The target is a bacterial HTH cro/C1-type domain-containing protein.

Target sequence (residues cited without a prefix): MVKNIKFDDDLKARLEDPEFKADFDRESNKLEAAIVISQARESAGLTQRDLAAKAGVPQSTVARIERGDNTSFETLGKIATALGKRIKLSLV

Starting antibody Fv (heavy chain H: and light chain L:, each numbered sequentially): VH: EVQLVQSGAEVKKPGESLKISCKGSGYTFTDYSIGWVRQMPGKGLEWMGIIYIDDSDIRYSPSFQGQVTISADKSISTAYLQWSSLKASDTAMYYCAREHDDGDALAFWGQGTLVTVSS VL: DIQMTQSPSSLSASVGDRVTITCRASQSVSSSLNWYQQKPGKAPKLLIYAASNLESGVPSRFSGSGSGTDFTLTISSLQPEDFATYYCQQLRSYPFTFGQGTKVEVK

Predicted structure:
């Protein structure tokens, strides 16, 4: 508990720097997309190759997304459709 | 059958340029990345960089950034590794490899290209 | 850069031995860890991907385990063709670094 409080205070101070906050948010968003896509693909019993084929994208594109690399909203849309899903956007 | 066939061994002098090749077959070349790995004589494997063929996104290891150029020609399913000015320390075996269908692993490897740079 | 440290650097073993090789990452790589086998004069061969998945055509005596920072490759009963050098590699973040290798030699 004390260790967690100290870490939270340090992170909170760093997030007051606009440049640091922008970098932190970008990385957090990539990780969230990566996790969501990976979990949905695995739950559907699909390989990355299977998903890529269904979505009409290169397998390496699925691999990059699941590693947390950049991707376009259009590409995420194709992947969501291939998984039988729709993208729901929320700004927090 | 997925195959990566690399160009033949090279014997060069310091200061010379060199471009070695890796030709992919048995799969849709633009669907996968090609990575490059160096192995110096008697040493381990070193990741050099990767090219994503479809959009030509290239990532280098910091150790190789500015030292080599990675490229590809989609029309002939071939990736390249190139030096503008070879050094004796570039003497090594160079492998190309393609990503696995289900994951991030390097599943398919070329046979290697031995580059010897000696004065 | 994520550093990958293998242990041991080399070992001597006999056919039939259980061989364990470890790989430690300097920071978490989750399950993005692969194992390769390389014989002299040959290209590396993928054995295990995503920490624990056995590549097609690889004998079941090979297994991988671990997540985060600590990973293990196990050969349950060493065969004559298993004398080779083994490498781990992380693919969590660029550059996709290899471990330094573990040479498995005949005793």

All structures and binding effects described here are computed predictions, not measurements.

The first candidate combines H:Y52P and H:D55N in CDR-H2. In the starting design, the initial reference, H:Tyr52 lies against target Ser60 and Arg64 and hydrogen-bonds to Arg67, while H:Asp55 forms a salt bridge with Arg64. The likely effect is that binding gets much weaker. No reliable complex emerges. Losing the phenol, constraining the backbone with proline and removing a negative charge could each contribute.

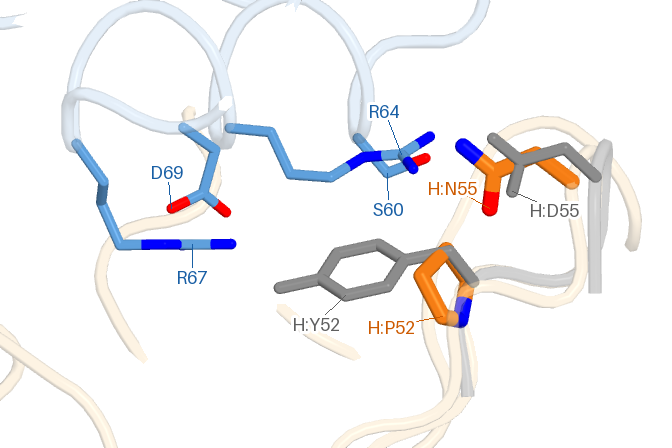
H:Y52P and H:D55N laid onto the reference pose, with old side chains gray, new ones orange and target Ser60, Arg64, Arg67 and Asp69 blue. Each close-up shows one of several predicted models, with close polar atoms joined by dashes; the description keeps to bonds found in a majority of the models.

H:Y52F alone removes just the hydroxyl from the tyrosine that contacts Ser60, Arg64 and Arg67. In this variant, the predicted association is far weaker than in the reference. Its placement on the target is uncertain even though the ring remains, which suggests that the hydrogen bond to Arg67 matters.

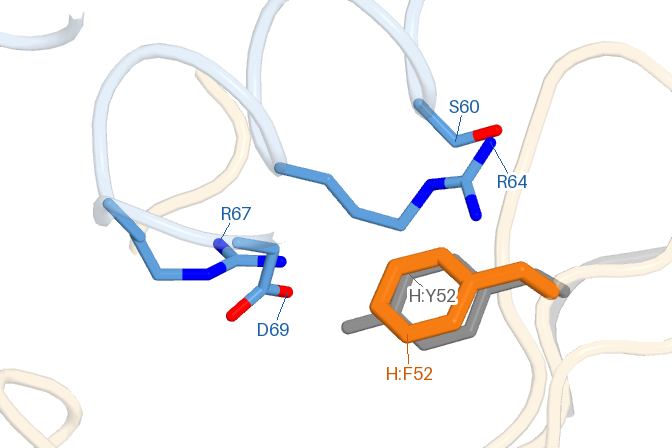
H:Y52F with target Ser60, Arg64, Arg67 and Asp69.

H:Y32R and H:H100Y replace two neighbours of target Gln59: H:Tyr32 in CDR-H1 rests against it, and H:His100 in CDR-H3 hydrogen-bonds to it through the backbone. Introducing them brings a steep decline in predicted binding, with no dependable pose. An added positive charge may suit this arginine-rich surface poorly, or the larger ring at H:100 may crowd the loop.

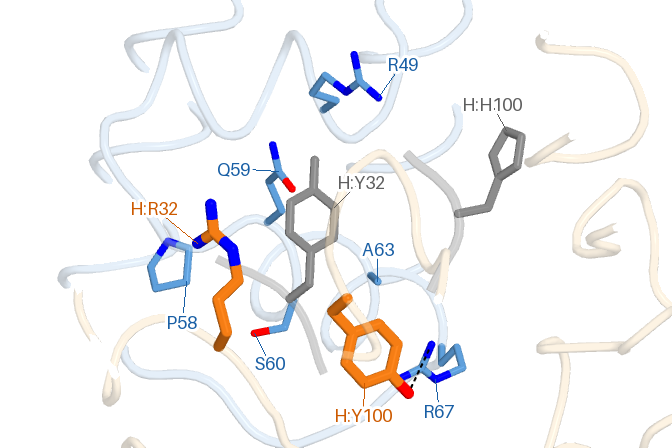
H:Y32R and H:H100Y with target Arg49, Pro58, Gln59, Ser60, Ala63 and Arg67.

H:Y52W puts an indole in place of the phenol lying on Ser60 and Arg64 and bonded to Arg67. This binder is expected to hold the target much more loosely and cannot be positioned with confidence. Tryptophan is bulkier and presents its polar group elsewhere, so the site appears to need both the shape and the hydroxyl of tyrosine.

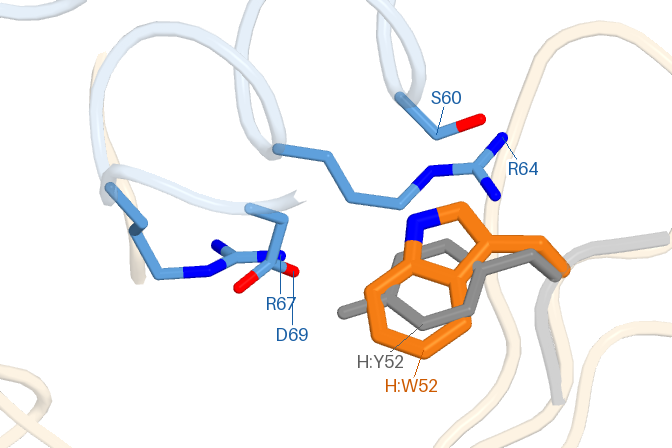
H:Y52W laid onto the reference pose, with target Ser60, Arg64, Arg67 and Asp69.

H:G103E alters a CDR-H3 glycine whose backbone bonds to Gln48, and L:Y94F alters a CDR-L3 tyrosine that hydrogen-bonds to Asp69. The variant is predicted to associate far less readily than the reference, and its binding mode is unresolved. Glutamate may be too large for this spot in the loop, while phenylalanine cannot make the hydroxyl's bond; the effects are not separated.

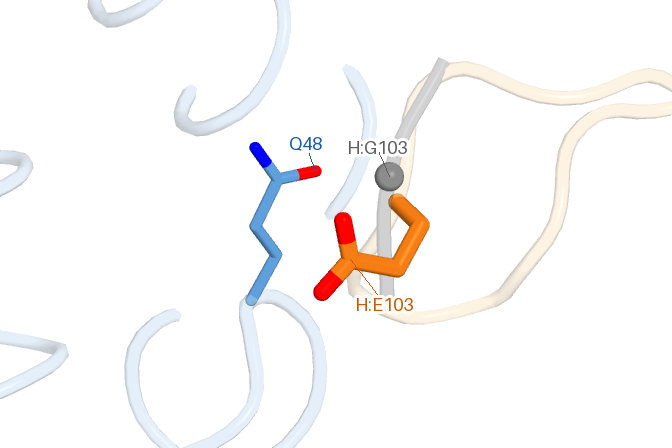
H:G103E laid onto the reference pose, with target Gln48.

H:D31F is paired with L:Y94Q. H:Asp31 in CDR-H1 sits against Pro58 and bonds through its backbone to Gln59 and Ser60, and L:Tyr94 bonds to Asp69. The computed result is much poorer binding, without a credible complex. A bulky hydrophobic ring may disturb the close backbone approach at H:31, and glutamine may be a poor stand-in for the rigid phenol at L:94.

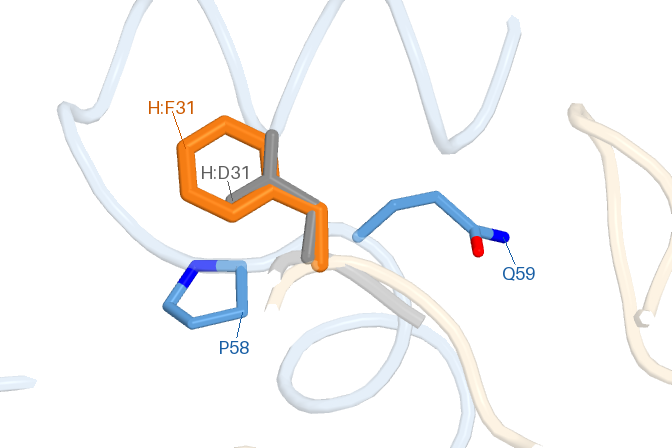
H:D31F with target Pro58 and Gln59.

H:D104T replaces a CDR-H3 aspartate that forms a salt bridge with Arg67. The likely effect is that binding gets stronger, and this candidate becomes the reference. H:Thr104 both hydrogen-bonds to Arg67 and nestles against it. A polar contact combined with close fit plausibly serves better here than the short aspartate's charge.

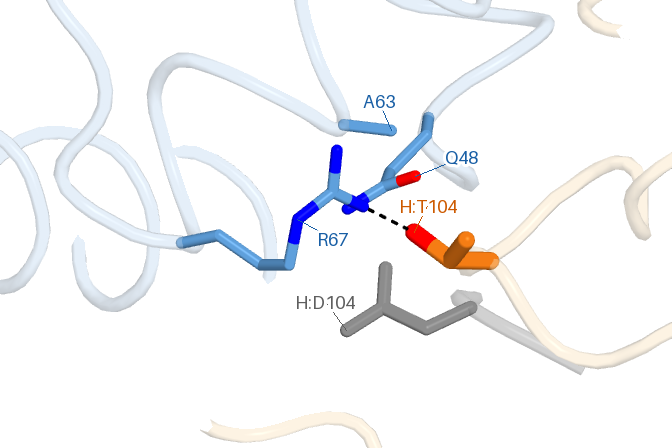
H:D104T with target Gln48, Ala63 and Arg67.

The next candidate carries H:G103S and H:T104E, replacing the glycine bonded to Gln48 and the threonine engaging Arg67. Its modelled association is weaker than that of the reference, which is retained. H:Ser103 keeps the backbone bond, and H:Glu104 contacts Ala63 and makes a salt bridge with Arg67. Elsewhere, H:Arg59 pairs with Asp69, L:Tyr94 settles against Arg67, and H:Asp57 comes near the like-charged Asp69. These mostly favorable contacts do not explain the decline.

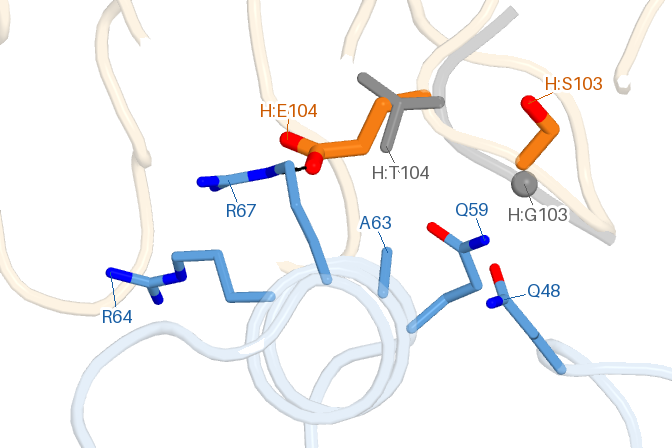
H:T104E and H:G103S with target Gln48, Gln59, Ala63, Arg64 and Arg67.

H:D31E lengthens the acid beside Pro58, Gln59 and Ser60, while H:T104I replaces the threonine bonded to Arg67. Together they bring a decline in predicted binding. H:Glu31 preserves the aspartate's contacts, but H:Ile104 makes no lasting contact with the target. The loss of a polar partner for Arg67 is the likelier cause, although it is not tested alone.

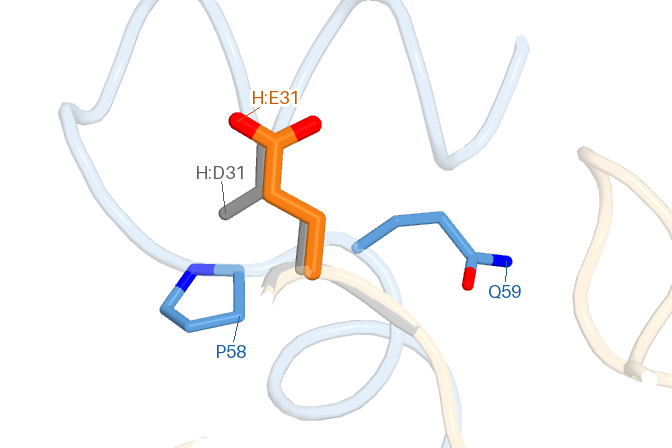
H:D31E with target Pro58 and Gln59.

H:D55A and H:D101F each remove an acid. H:Asp55 pairs with Arg64, while H:Asp101 in CDR-H3 engages Arg49 by salt bridge, packing and backbone hydrogen bonding, and also bonds to Gln59. This binder is expected to hold the target far more loosely, and no trustworthy pose is found. Both arginines lose a countercharge, which probably undermines the complex.

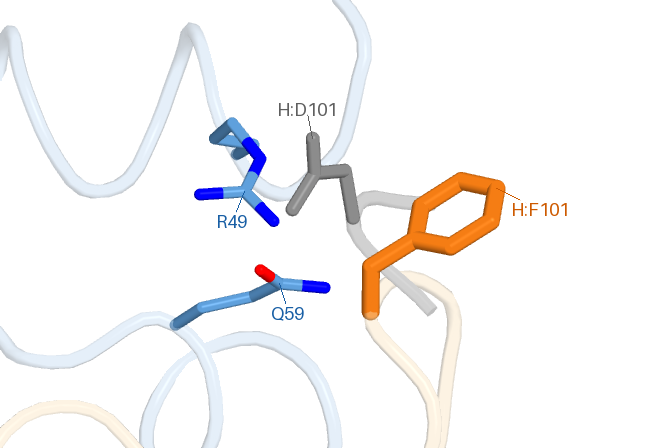
H:D101F with target Arg49 and Gln59.

H:D57N neutralizes the other CDR-H2 partner of Arg64, and H:E99S shortens a CDR-H3 glutamate that now rests on Ser60. The variant is predicted to associate much less readily than the reference. With its orientation on the target undetermined, no new contacts can be read, and the cause remains unclear.

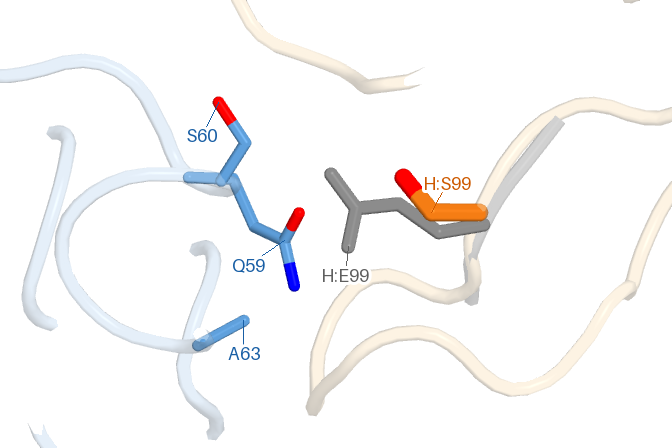
H:E99S laid onto the reference pose, with target Gln59, Ser60 and Ala63.

H:E99G removes the side chain resting on Ser60, and H:G103S adds one to the residue bonded to Gln48. The computed result is improved binding, and both substitutions enter the reference. H:Gly99 has no persistent target contact, whereas the backbone of H:Ser103 now bonds to Gln59 as well as Gln48. Since the same serine accompanied a decline earlier, glycine at H:99 may provide the room or flexibility the loop needs to settle.

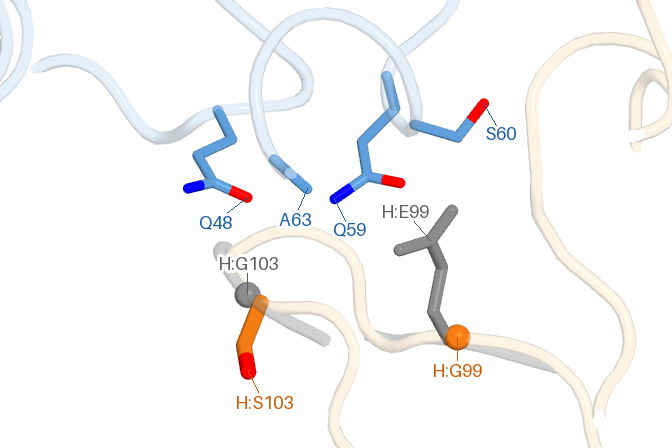
H:G103S and H:E99G with target Gln48, Gln59, Ser60 and Ala63.

H:Y32K replaces the ring on Gln59, and H:D101T replaces the aspartate that grips Arg49. The likely effect is that binding gets far weaker, and the model yields no convincing complex. Adding a positive charge while removing a negative one probably works against this basic surface, in line with the earlier changes at both positions.

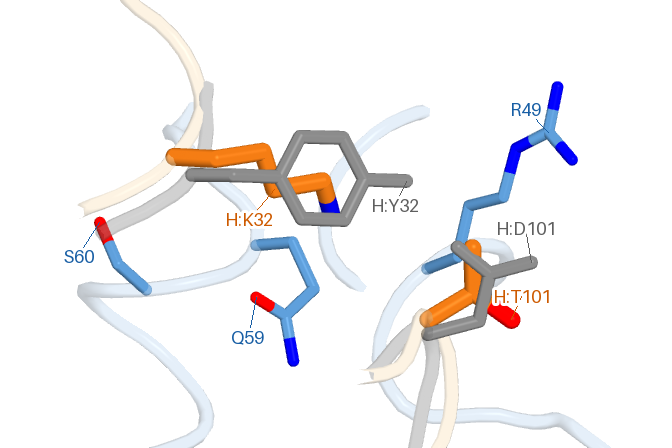
H:D101T and H:Y32K laid onto the reference pose, with target Arg49, Gln59 and Ser60.

H:S103T adds a methyl group to the serine whose backbone bonds to Gln48 and Gln59. In this variant, the predicted association is weaker than in the reference. H:Thr103 retains the same bonds, so the contacts offer no explanation. A branched side chain may strain a position that seems to prefer small residues.

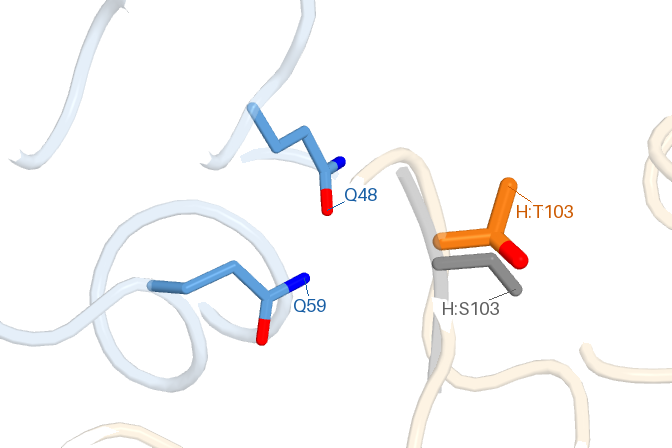
H:S103T with target Gln48 and Gln59.

H:T104E returns, now with L:N53K in CDR-L2. H:Thr104 hydrogen-bonds to Arg67, and L:Asn53 has no stable contact with the target. Introducing the pair brings an improvement in predicted binding, and both are carried forward. H:Glu104 lies against Ala63 and forms a salt bridge with Arg67, while L:Lys53 reaches Glu42 to form another. As before, H:Arg59 and H:Asp57 approach Asp69, and L:Tyr94 leans on Arg67. The contrast with the earlier H:Glu104 candidate could reflect the new lysine, the absence of H:Glu99, or both.

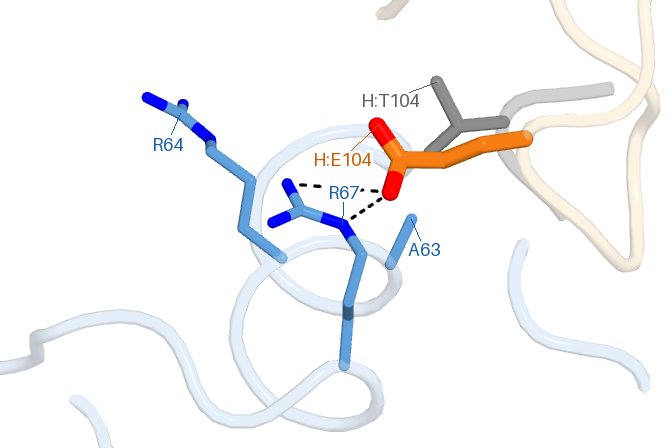
H:T104E with target Ala63, Arg64 and Arg67.

H:Y32H changes the ring on Gln59, and L:R92L replaces a CDR-L3 arginine that only grazes Leu31 and Arg67. This binder is expected to hold the target more loosely than the reference. H:His32 stays against Gln59 and adds a hydrogen bond, and L:Leu92 just brushes Arg67. However, the H:Arg59 salt bridge to Asp69 disappears, along with the nearby repulsion from H:Asp57. A small shift of the interface may outweigh the new bond.

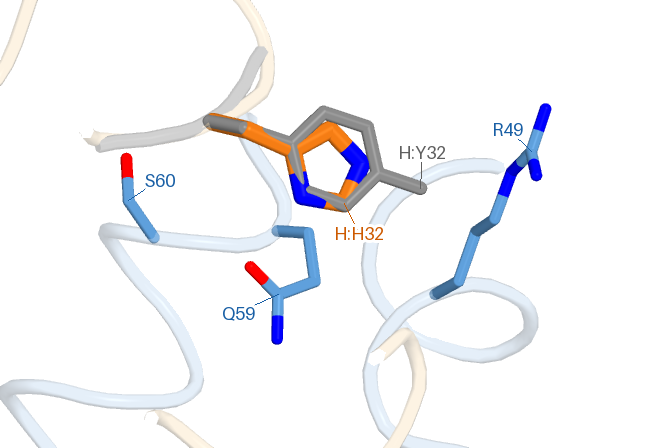
H:Y32H with target Arg49, Gln59 and Ser60.

H:D57V replaces the aspartate that pairs with Arg64 but sits near Asp69, and L:S30T changes a CDR-L1 serine with no regular target contact. The variant is predicted to associate about as readily as the reference, which is kept. H:Val57 makes only glancing contact with Arg64, and L:Thr30 remains unengaged. H:Arg59 loses its salt bridge, while L:Arg92 gains a bond to the Arg67 backbone. That gain and the relief of repulsion may offset the lost ion pairs.

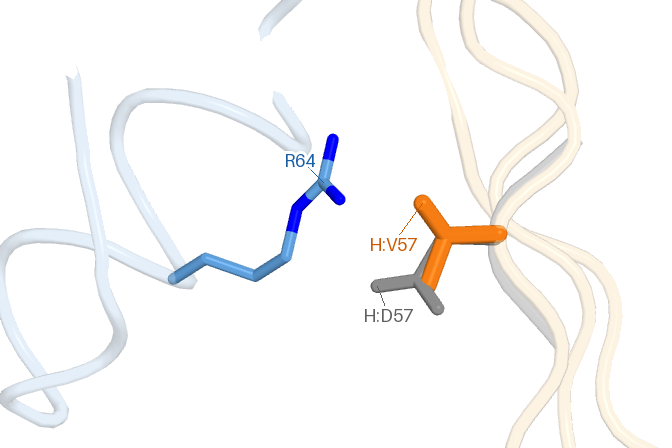
H:D57V with target Arg64.

The best design overall is the reference formed by H:T104E and L:N53K. It differs from the start by H:E99G, H:G103S, H:D104E and L:N53K, and is predicted to bind far better, with moderate confidence in the interface.

Final sequence: VH: EVQLVQSGAEVKKPGESLKISCKGSGYTFTDYSIGWVRQMPGKGLEWMGIIYIDDSDIRYSPSFQGQVTISADKSISTAYLQWSSLKASDTAMYYCARGHDDSEALAFWGQGTLVTVSS VL: DIQMTQSPSSLSASVGDRVTITCRASQSVSSSLNWYQQKPGKAPKLLIYAASKLESGVPSRFSGSGSGTDFTLTISSLQPEDFATYYCQQLRSYPFTFGQGTKVEVK

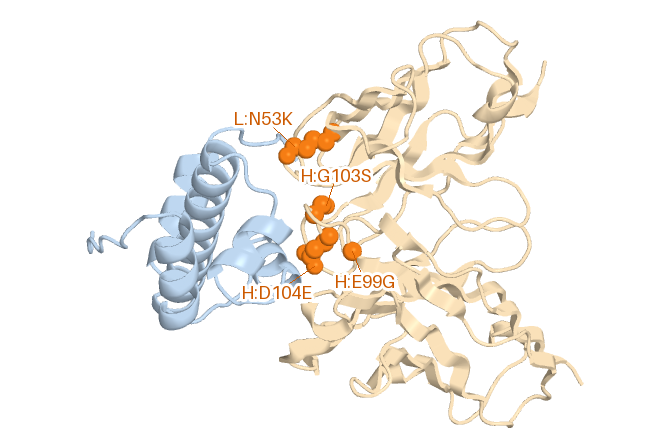
The whole final complex, with the target pale blue, the binder pale orange and side chains that differ from the start as orange spheres.

The predictions favor a binder that meets this target's arginines with acidic and polar groups: H:Asp102 at Arg41, H:Asp101 at Arg49, H:Asp55 at Arg64, and H:Tyr52 with H:Glu104 at Arg67. Tyrosine at H:52 has the clearest support, since even phenylalanine fails to replace it. H:104 appears to need a polar side chain that also packs, either threonine or, in a suitable background, glutamate. The acid at H:57 seems dispensable. Positive charge fits where it faces a target acid, as L:Lys53 does at Glu42 and H:Arg59 at Asp69.

Along Gln48 and Gln59 to Ser60, the modelled interface relies on backbone hydrogen bonds from H:31, H:100, H:102 and H:103, and favors a small serine at H:103 together with glycine at H:99. The predictions argue against branching at H:103 and against replacing H:Tyr52. On the weaker evidence of paired substitutions, they also disfavor basic residues at H:32, bulky ones at H:31 or H:103, a purely hydrophobic residue at H:104, and the loss of L:Tyr94 or of the acids at H:55 and H:101.